Interviewer: What surface does this nanobody cover on its target, a cyclic nucleotide-binding domain-containing protein from Acanthopleuribacteraceae?

The target: MNTMAQIEIILFLREVKLFQYCSASEILGIAGIAHERVFPADQTIYLPGDPTEFLFCVVEGHIQLEQPDEHGNSESKVLGPHEAFGHREILSGRLRRGTAIAQTETRVLTIDSEDFFDLMANNIEIVKALFRKMLSPT

The starting binder: QVQLVESGGGLVQPGGSLRLSCVDSRSIFSNYYANWYRQAPGKERELVAALGTRGKASYADSVKGRFTISRDNAKNTVYLQMRDLKPEDTAVYYCNLRPKNSVTPLPWGQGTQVTVSS

A model of the two together, with the target as the first chain:
Amino acid sequence: MNTMAQIEIILFLREVKLFQYCSASEILGIAGIAHERVFPADQTIYLPGDPTEFLFCVVEGHIQLEQPDEHGNSESKVLGPHEAFGHREILSGRLRRGTAIAQTETRVLTIDSEDFFDLMANNIEIVKALFRKMLSPT
Amino acid sequence: QVQLVESGGGLVQPGGSLRLSCVDSRSIFSNYYANWYRQAPGKERELVAALGTRGKASYADSVKGRFTISRDNAKNTVYLQMRDLKPEDTAVYYCNLRPKNSVTPLPWGQGTQVTVSS
């Protein structure tokens, strides 16, 4: 099992789409609170109604996300490297709305929600960068 | 192996109050997430209340305003104060502790039964 060095975490986070508008110093701050985890294939990461304790960035592997759309129908998508998940409920103060499962053995960075809010509370520019990303048309 | 012990359940009339307790018999954690779940017969386990490591609480809509989650770090105990209890609150209640920076919570305990009956 290869553990990512801190510089590898920083370089990886610069490519995460959620953080695309963050400066280098803001990425360094995020890297300082990120932790590496590996989920085996078919591992459930969270279920609807779970507490929103982490957001995740996919380093390697694939995550199956299932959640209801605005009409109550199941919506499914697969996330791969450099994609983040679990952040929307954290930022909106909601419980998990769907299911996240490791489709394959999947390496992620986890970011604790309390640490993330502390980082944002001490640097408004991170908040502005996230607003640019999340409120922009996809 | 660490095991959580829930207590304080019982039979209570509608409108009544109970305080549930959760202790970890072998560990002292000052820095972990604390959650209460409940499971009624024939239903899936659902989150009732969540408490962050710095004391921010959140609640399921069905219990908001009636239940309060708290922690006493000196006693390594998590509480769920339940007020204005209703028949739909009848369930086995489980606490769940997750150390900060772990995606794996401590193993589930046996739970404590709460029965609200008129």
């Amino acid at each position: 099992m290869n553990t990512m060095a801190q510089i590898e975490i920083i370089l990886f986070l610069r490519e995460v789409k959620l953080f695309q508008y963050c400066s280098a110093s803001e990425i360094l701050g995020i890297a300082g609170i990120a932790h590496e985890r590996v989920f085996p294939a078919d591992q459930t990461i969270y279920l609807p109604g779970d507490p929103t304790e982490f957001l995740f960035c996919v380093v390697e592997g694939h995550i199956q996300l299932e959640q209801p759309d605005e009409h109550g129908n199941s919506e499914s998508k697969v996330l791969g490297p450099h994609e983040a998940f679990g952040h929307r409920e954290i930022l909106s103060g909601r419980l998990r709305r769907g299911t996240a499962i490791a489709q394959t053995e999947t390496r992620v960075l986890t970011i604790d929600s309390e640490d993330f809010f502390d980082l944002m509370a001490n640097n408004i520019e991170i908040v502005k960068a996230l607003f640019r990303k999340m409120l922009s048309p996809t | 192996q660490v095991q959580l012990v829930e207590s304080g359940g019982g039979l209570v009339q509608p409108g009544g109050s109970l305080r549930l307790s959760c202790v970890d018999s072998r560990s002292i954690f000052s820095n972990y997430y604390a959650n209460w779940y409940r499971q009624a017969p024939g239903k899936e386990r659902e989150l009732v209340a969540a408490l962050g490591t710095r004391g921010k609480a959140s609640y399921a809509d069905s219990v908001k305003g009636r239940f309060t989650i708290s922690r006493d770090n000196a006693k390594n105990t998590v509480y769920l104060q339940m007020r204005d209890l209703k028949p739909e609150d009848t369930a086995v209640y489980y606490c769940n502790l997750r150390p900060k920076n772990s995606v794996t919570p401590l193993p589930w305990g046996q739970g404590t039964q709460v029965t609200v009956s008129s």

Designer: An acidic stretch of the target, with E53, D112, E114, D115 and D118, flanked by F39 and F54 and by P51 and L95. Numbering is sequential along each chain. All structures and binding effects here come from computation, not laboratory measurement.

Interviewer: The first variant changes the binder's G to L at position 52 and S to Q at 102. The old residues graze the target's E114 and F54, respectively. Improvement or regression?

Designer: A predicted regression, with no reliable pose. Either larger side chain may fit poorly.

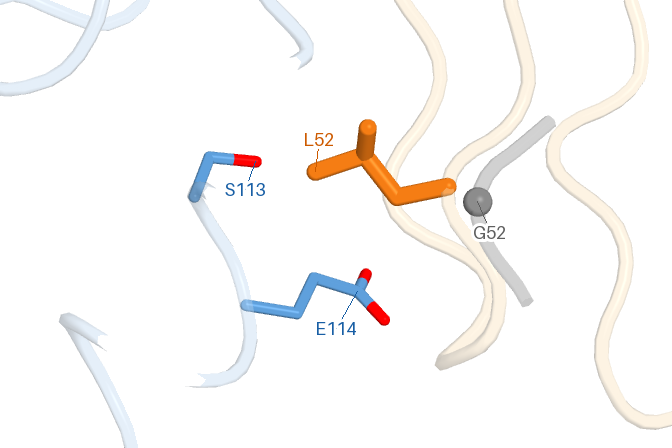
G to L at 52 near the target's S113 and E114, with the old side chain gray, the new orange and target residues blue. Throughout, dashed lines are the polar contacts of just the one model drawn; some don't hold up in repeat predictions, and the text doesn't count them.

Interviewer: Next, R to G at 54 and S to Y at 102. The binder's R54 packs against E114 and forms salt bridges with D115 and D118. What happens to binding?

Designer: It is predicted to fall sharply, and the pose is uncertain. Losing those charge pairs could explain it, though the tyrosine may contribute.

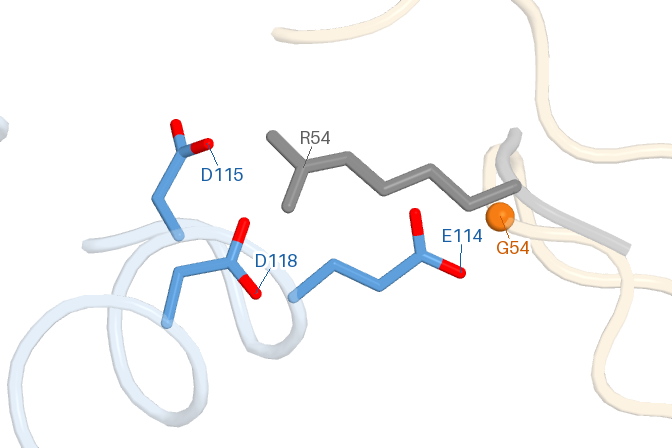
R to G at 54, with the target's E114, D115 and D118.

Interviewer: Take R to K at 98, where arginine pairs with the target's E53 and lies against its F54, plus V to N at 103, where valine touches F39 and F54. Might binding be poorer?

Designer: Much poorer binding is expected, with no dependable pose. Lysine lacks arginine's flat tip, and polar asparagine probably suits aromatic neighbors badly.

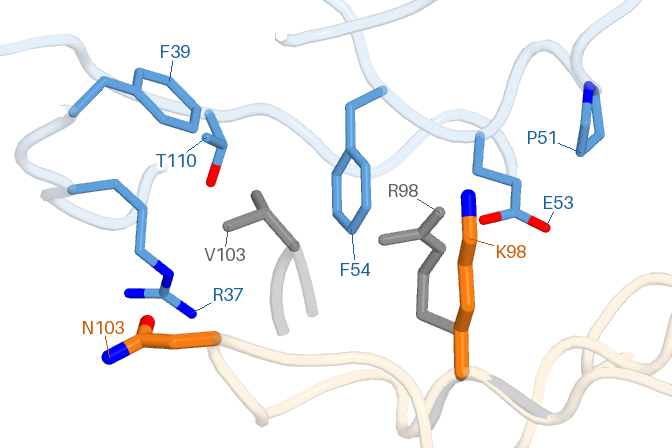
V to N at 103 and R to K at 98, overlaid on the earlier pose by the target's F39, E53 and F54.

Interviewer: The binder's N35 hydrogen-bonds to the target's E53. True or false: N to T at 35, with G to S at 52, would favor binding.

Designer: False; the prediction strongly disfavors it and settles on no pose. The shorter threonine may not reach that glutamate.

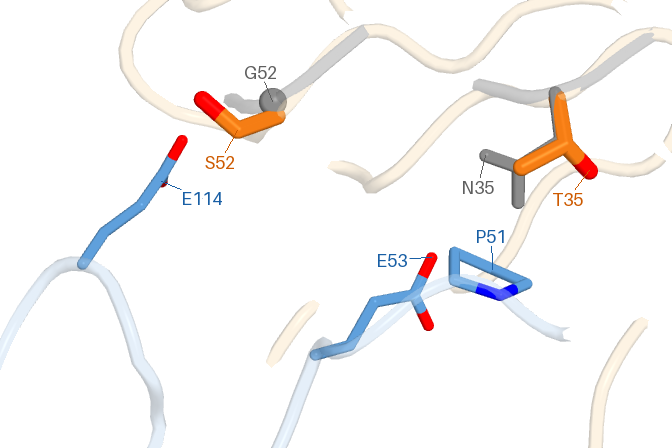
N to T at 35 and G to S at 52, overlaid on the earlier pose by the target's P51, E53 and E114.

Interviewer: Now G to K at 52 and T to R at 53, where threonine hydrogen-bonds to the target's E114. Weaker or stronger?

Designer: Stronger, by prediction, so this becomes the working design. The binder's K52 hydrogen-bonds to the target's S113 and T52 backbone, while R53 forms salt bridges with D112, E114 and D115. Its neighbor R54 loses D115, but long, positive side chains seem to suit this acidic patch.

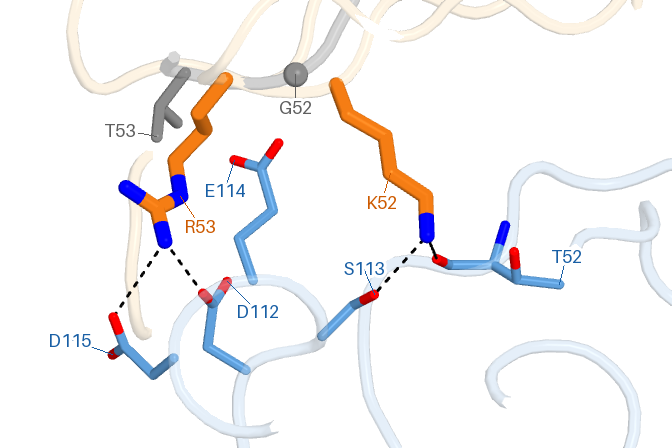
T to R at 53 and G to K at 52, with the target's T52 and D112 through D115.

Interviewer: Could Y to R at 33, R to A at 53 and N to D at 101 tighten the hold? The binder's Y33 hydrogen-bonds to the target's D112 and E53 backbone, R53 makes those bridges, and N101 bonds to H35.

Designer: No, the predicted hold is far looser, and the pose shifts. R33 pairs with the target's D112, but A53 makes no lasting contact and D101 only brushes R37. Lost bridges and added negative charge plausibly hurt.

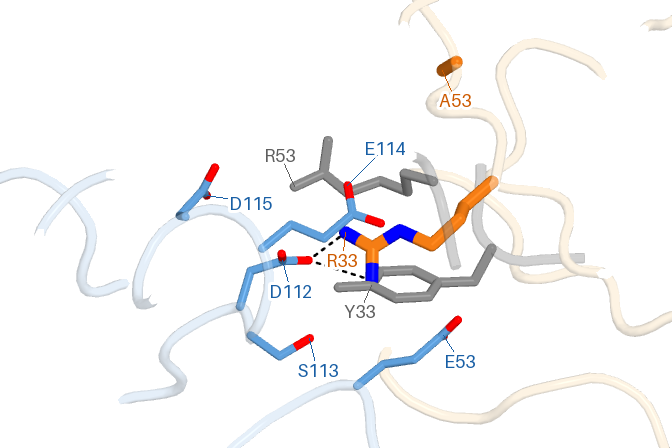
Y to R at 33 and R to A at 53, with the target's E53 and D112 through D115.

Interviewer: Consider K to S at 52 and R to S at 53, both at the acidic patch, with K to I at 56, which skims the target's G93. A step forward or back?

Designer: A large step back in the prediction. Both serines hydrogen-bond to the target's E114, and isoleucine grazes it. Short, neutral groups apparently cannot replace the wider charged network.

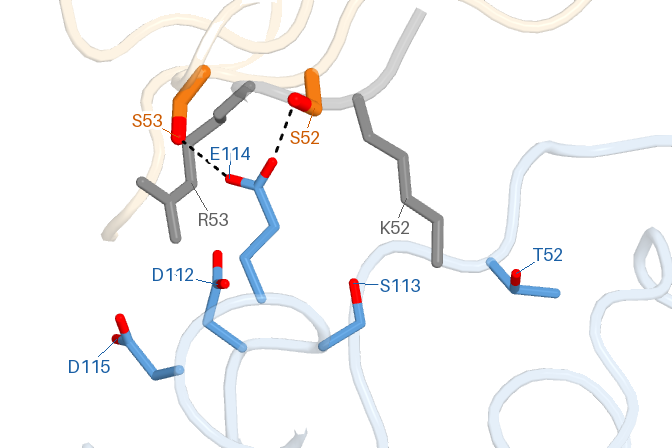
R to S at 53 and K to S at 52, with the target's T52 and D112 through D115.

Interviewer: How does binding respond to R to T at 53, restoring threonine in place of the bridging arginine, and P to L at 99, which has no stable contact?

Designer: It is expected to drop. Threonine regains its hydrogen bonds to the target's E114, and leucine finds no partner, so the missing salt bridges are the likelier cause.

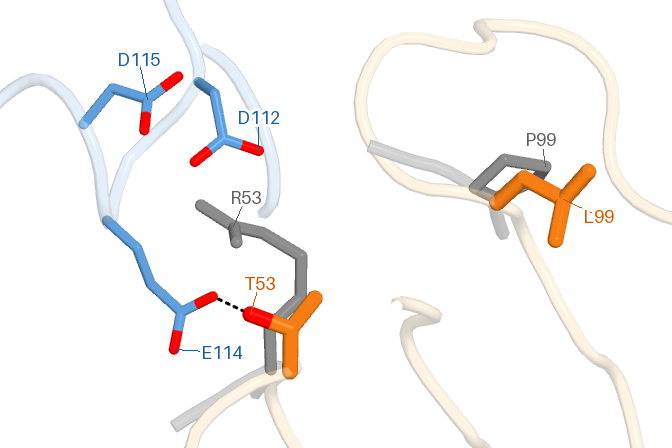
R to T at 53 and P to L at 99, with the target's D112, E114 and D115.

Interviewer: Should we expect poorer binding from Y to E at 33, R to S at 53 and S to D at 102? The first two old residues contact the target's D112; the serine grazes F54.

Designer: Yes, far poorer is predicted, without a trustworthy pose. Adding two acids while removing an arginine probably repels this surface.

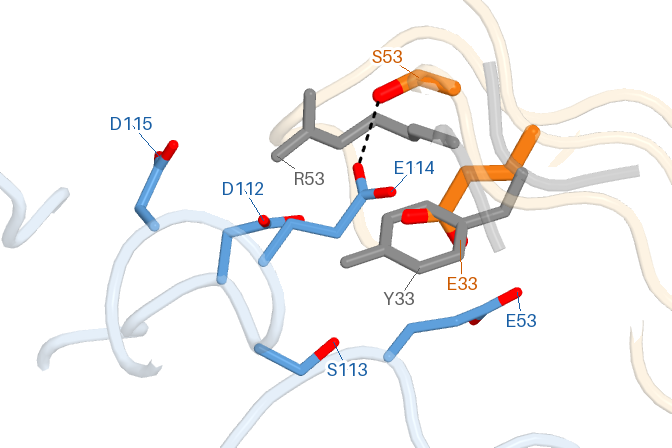
Y to E at 33 and R to S at 53, with the target's E53 and D112 through D115.

Interviewer: True or false: N to Y at 35, R to Q at 53 and R to T at 98 would help. The binder's N35 and R98 hold the target's E53, and R53 bridges three other acids.

Designer: False; modelled binding suffers greatly, and no clear pose emerges. Both acidic sites lose their partners, which may be why.

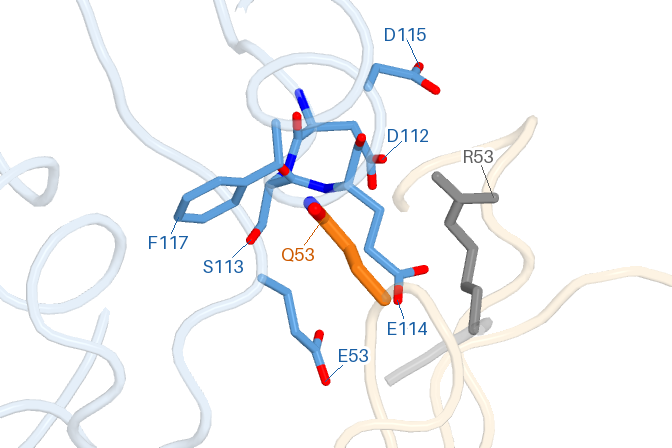
R to Q at 53, overlaid on the earlier pose by the target's D112 through D115.

Interviewer: With Y to N at 33 and R to T at 53, replacing two partners of the target's D112, is binding weaker or stronger?

Designer: Weaker, the prediction says. Asparagine merely rests against the target's E53, and threonine bonds only to E114. Neither reaches D112, a likely cost.

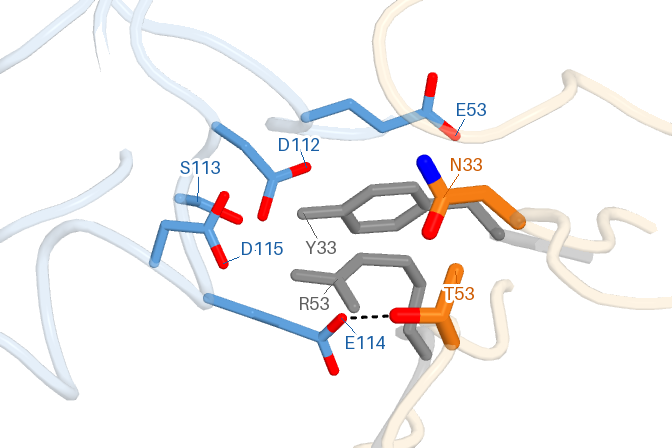
Y to N at 33 and R to T at 53, with the target's E53 and D112 through D115.

Interviewer: Could Y to R at 33 and S to K at 58 give a firmer grip? The tyrosine contacts the target's E53 and D112, the serine L95.

Designer: No, a looser one is predicted. R33 bridges the target's E53, D112 and E114, but K58 leaves L95, and the binder's L47, K52 and K100 each lose a contact. Extra salt bridges seemingly need not repay disruption nearby.

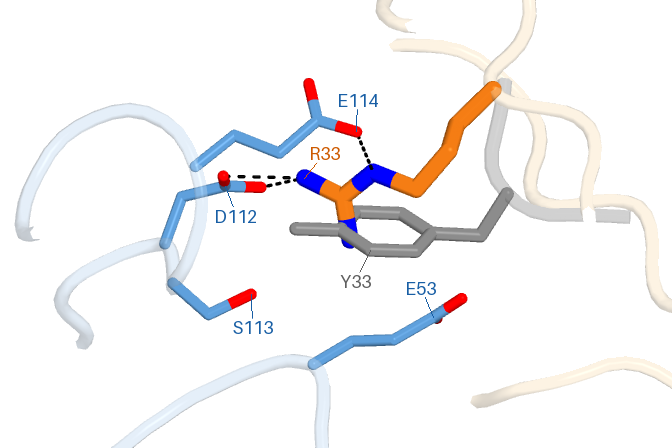
Y to R at 33, with the target's E53, D112, S113 and E114.

Interviewer: Next come K to G at 56, P to E at 99 and V to L at 103. Lysine skims the target's G93, proline has no steady partner, and valine now packs against R37 and F54. Gain or loss?

Designer: A predicted gain, and all three enter the working design. L103 also reaches the target's F39, and the binder's N101 adds a backbone hydrogen bond with R37. G56 and E99 make no lasting contacts, so fuller hydrophobic packing is plausible, though not isolated.

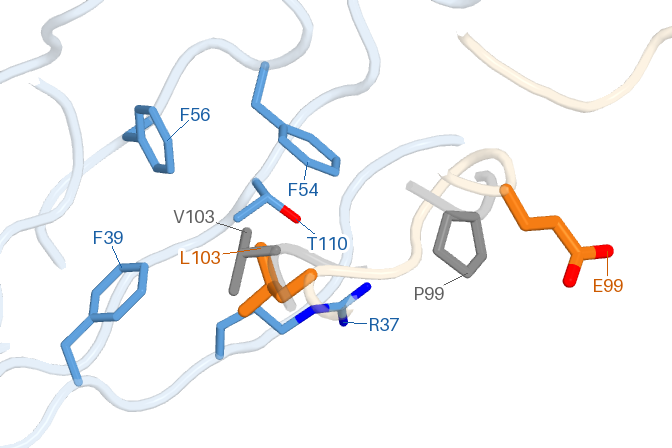
V to L at 103 and P to E at 99, with the target's R37, F39 and F54.

Interviewer: What follows from K to S at 52, N to G at 101 and L to P at 103? The old residues engage the target's T52 and S113, its H35, and its two phenylalanines, respectively.

Designer: Predicted binding falls steeply. Serine bonds only to the target's E114, glycine hardly meets H35, and proline keeps R37 but neither ring. The losses probably add up.

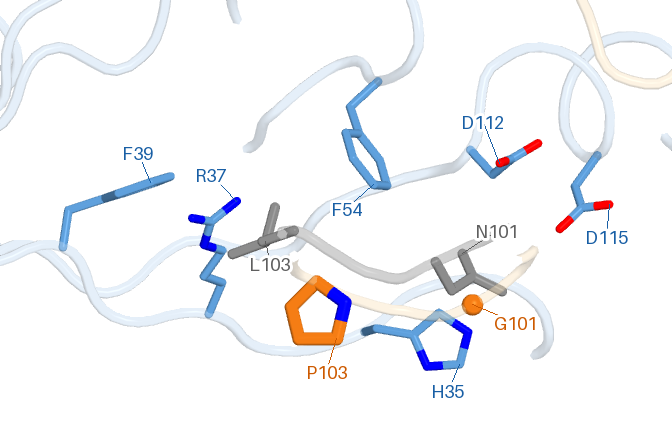
L to P at 103 and N to G at 101, with the target's H35, R37, F39 and F54.

Interviewer: The binder's Y59 grazes the target's L95, and K100 touches D112 and pairs with D115. Might Y to F at 59 and K to P at 100 weaken binding?

Designer: No, better binding is expected, and both join the working design. F59 still grazes the target's L95, and P100 only skims D112. The binder's N101 gains a hydrogen bond to D115 and Y33 packs against E114, though R53 loses its bridge and backbone bond there. The contacts don't clearly explain the gain; perhaps proline steadies the loop.

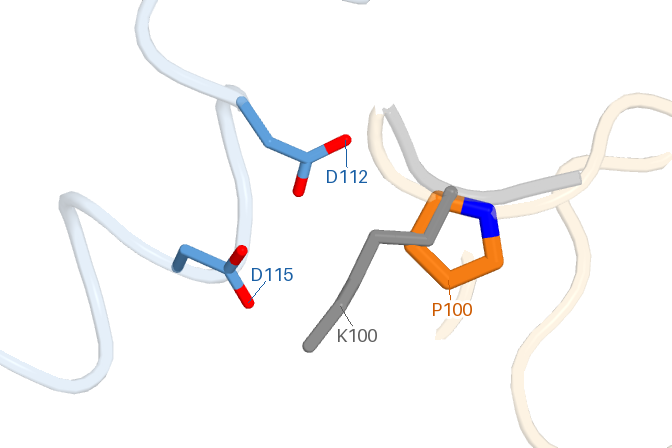
K to P at 100, with the target's D112 and D115.

Interviewer: True or false: P to L at 100, beside the target's D112, and L to F at 103, against R37, F39 and F54, would favor binding.

Designer: False; they are predicted to hurt considerably. Leucine packs against the target's D112, and phenylalanine additionally reaches F56 and T110, while the binder's Y33 and K52 lose some contacts. Added bulk or a more flexible loop might be responsible.

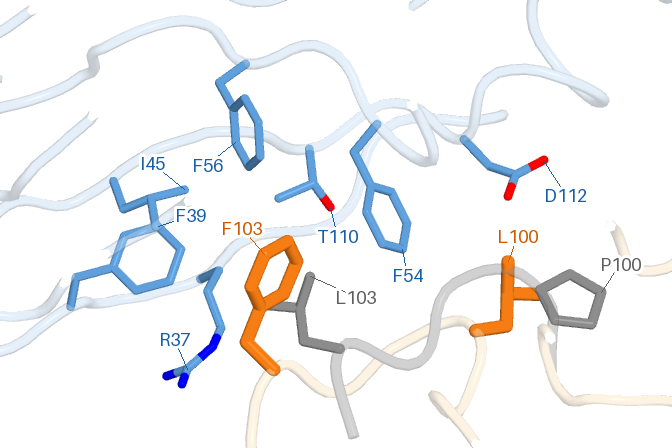
L to F at 103 and P to L at 100, with the target's F39, F54, F56, T110 and D112.

Interviewer: Take N to D at 35, R to N at 54 and S to D at 58, whose old residues contact the target's E53, D118 and L95, respectively. Stronger or weaker?

Designer: Much weaker in the prediction, with no convincing pose. An aspartate facing that glutamate probably repels it, and asparagine cannot form arginine's salt bridge.

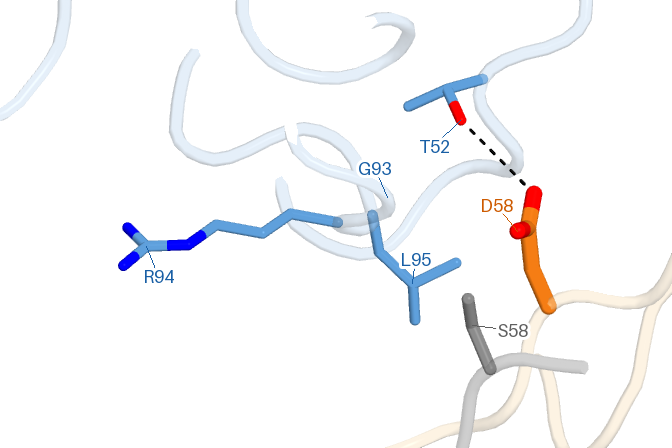
S to D at 58, with the target's G93, R94 and L95.

Interviewer: Could R to S at 53 and N to G at 101 strengthen the hold? Arginine bridges the target's D112 and D115; asparagine bonds to H35 and D115.

Designer: No, the computed hold is far looser. Serine bonds to the target's E114, and glycine's backbone to D112. Both give up D115, which likely matters.

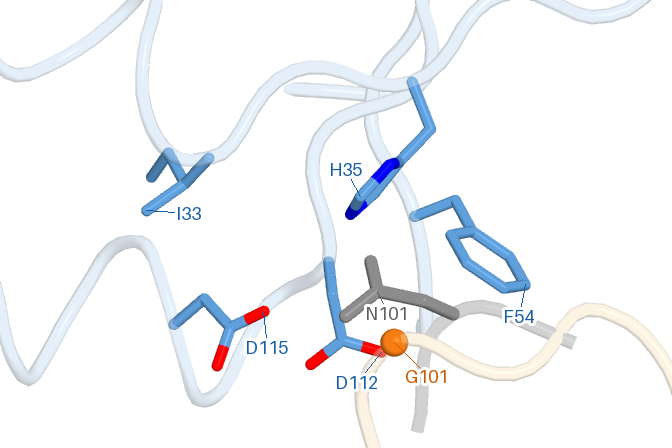
N to G at 101, with the target's H35, D112 and D115.

Interviewer: Which design comes out best overall?

Designer: The working design carrying K52, R53, G56, F59, E99, P100 and L103. It has a confidently modelled interface and is predicted to bind far better than the start.

Its sequence: QVQLVESGGGLVQPGGSLRLSCVDSRSIFSNYYANWYRQAPGKERELVAALKRRGGASFADSVKGRFTISRDNAKNTVYLQMRDLKPEDTAVYYCNLREPNSLTPLPWGQGTQVTVSS

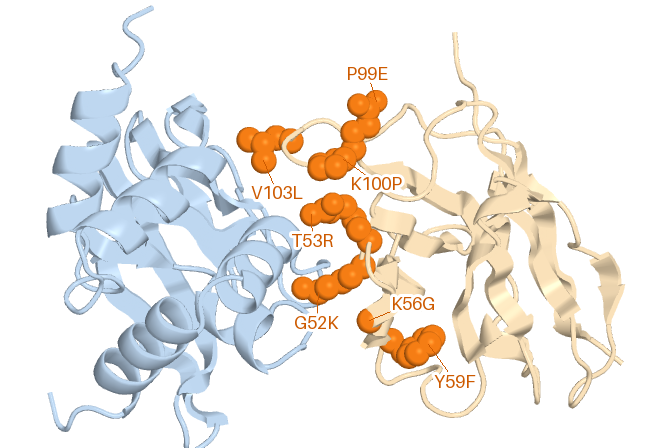
The final complex, with the target pale blue, the binder pale orange and side chains differing from the start as orange spheres.

Interviewer: What does this target want from a binder?

Designer: The predictions favor long, positive side chains at binder positions 52, 53 and 54, spanning the target's D112 to D118, and R98 against its E53. They favor an aromatic hydrogen-bonder at 33, neutral amides at 35 and 101, proline at 100, and leucine at 103 against the phenylalanines, with L47 and a small residue at 58 covering the target's L95. They disfavor acids facing acids, shortening the charged side chains at 52 to 54, and adding contacts at the expense of neighboring ones. Since substitutions always come in groups, each single-position preference remains an inference.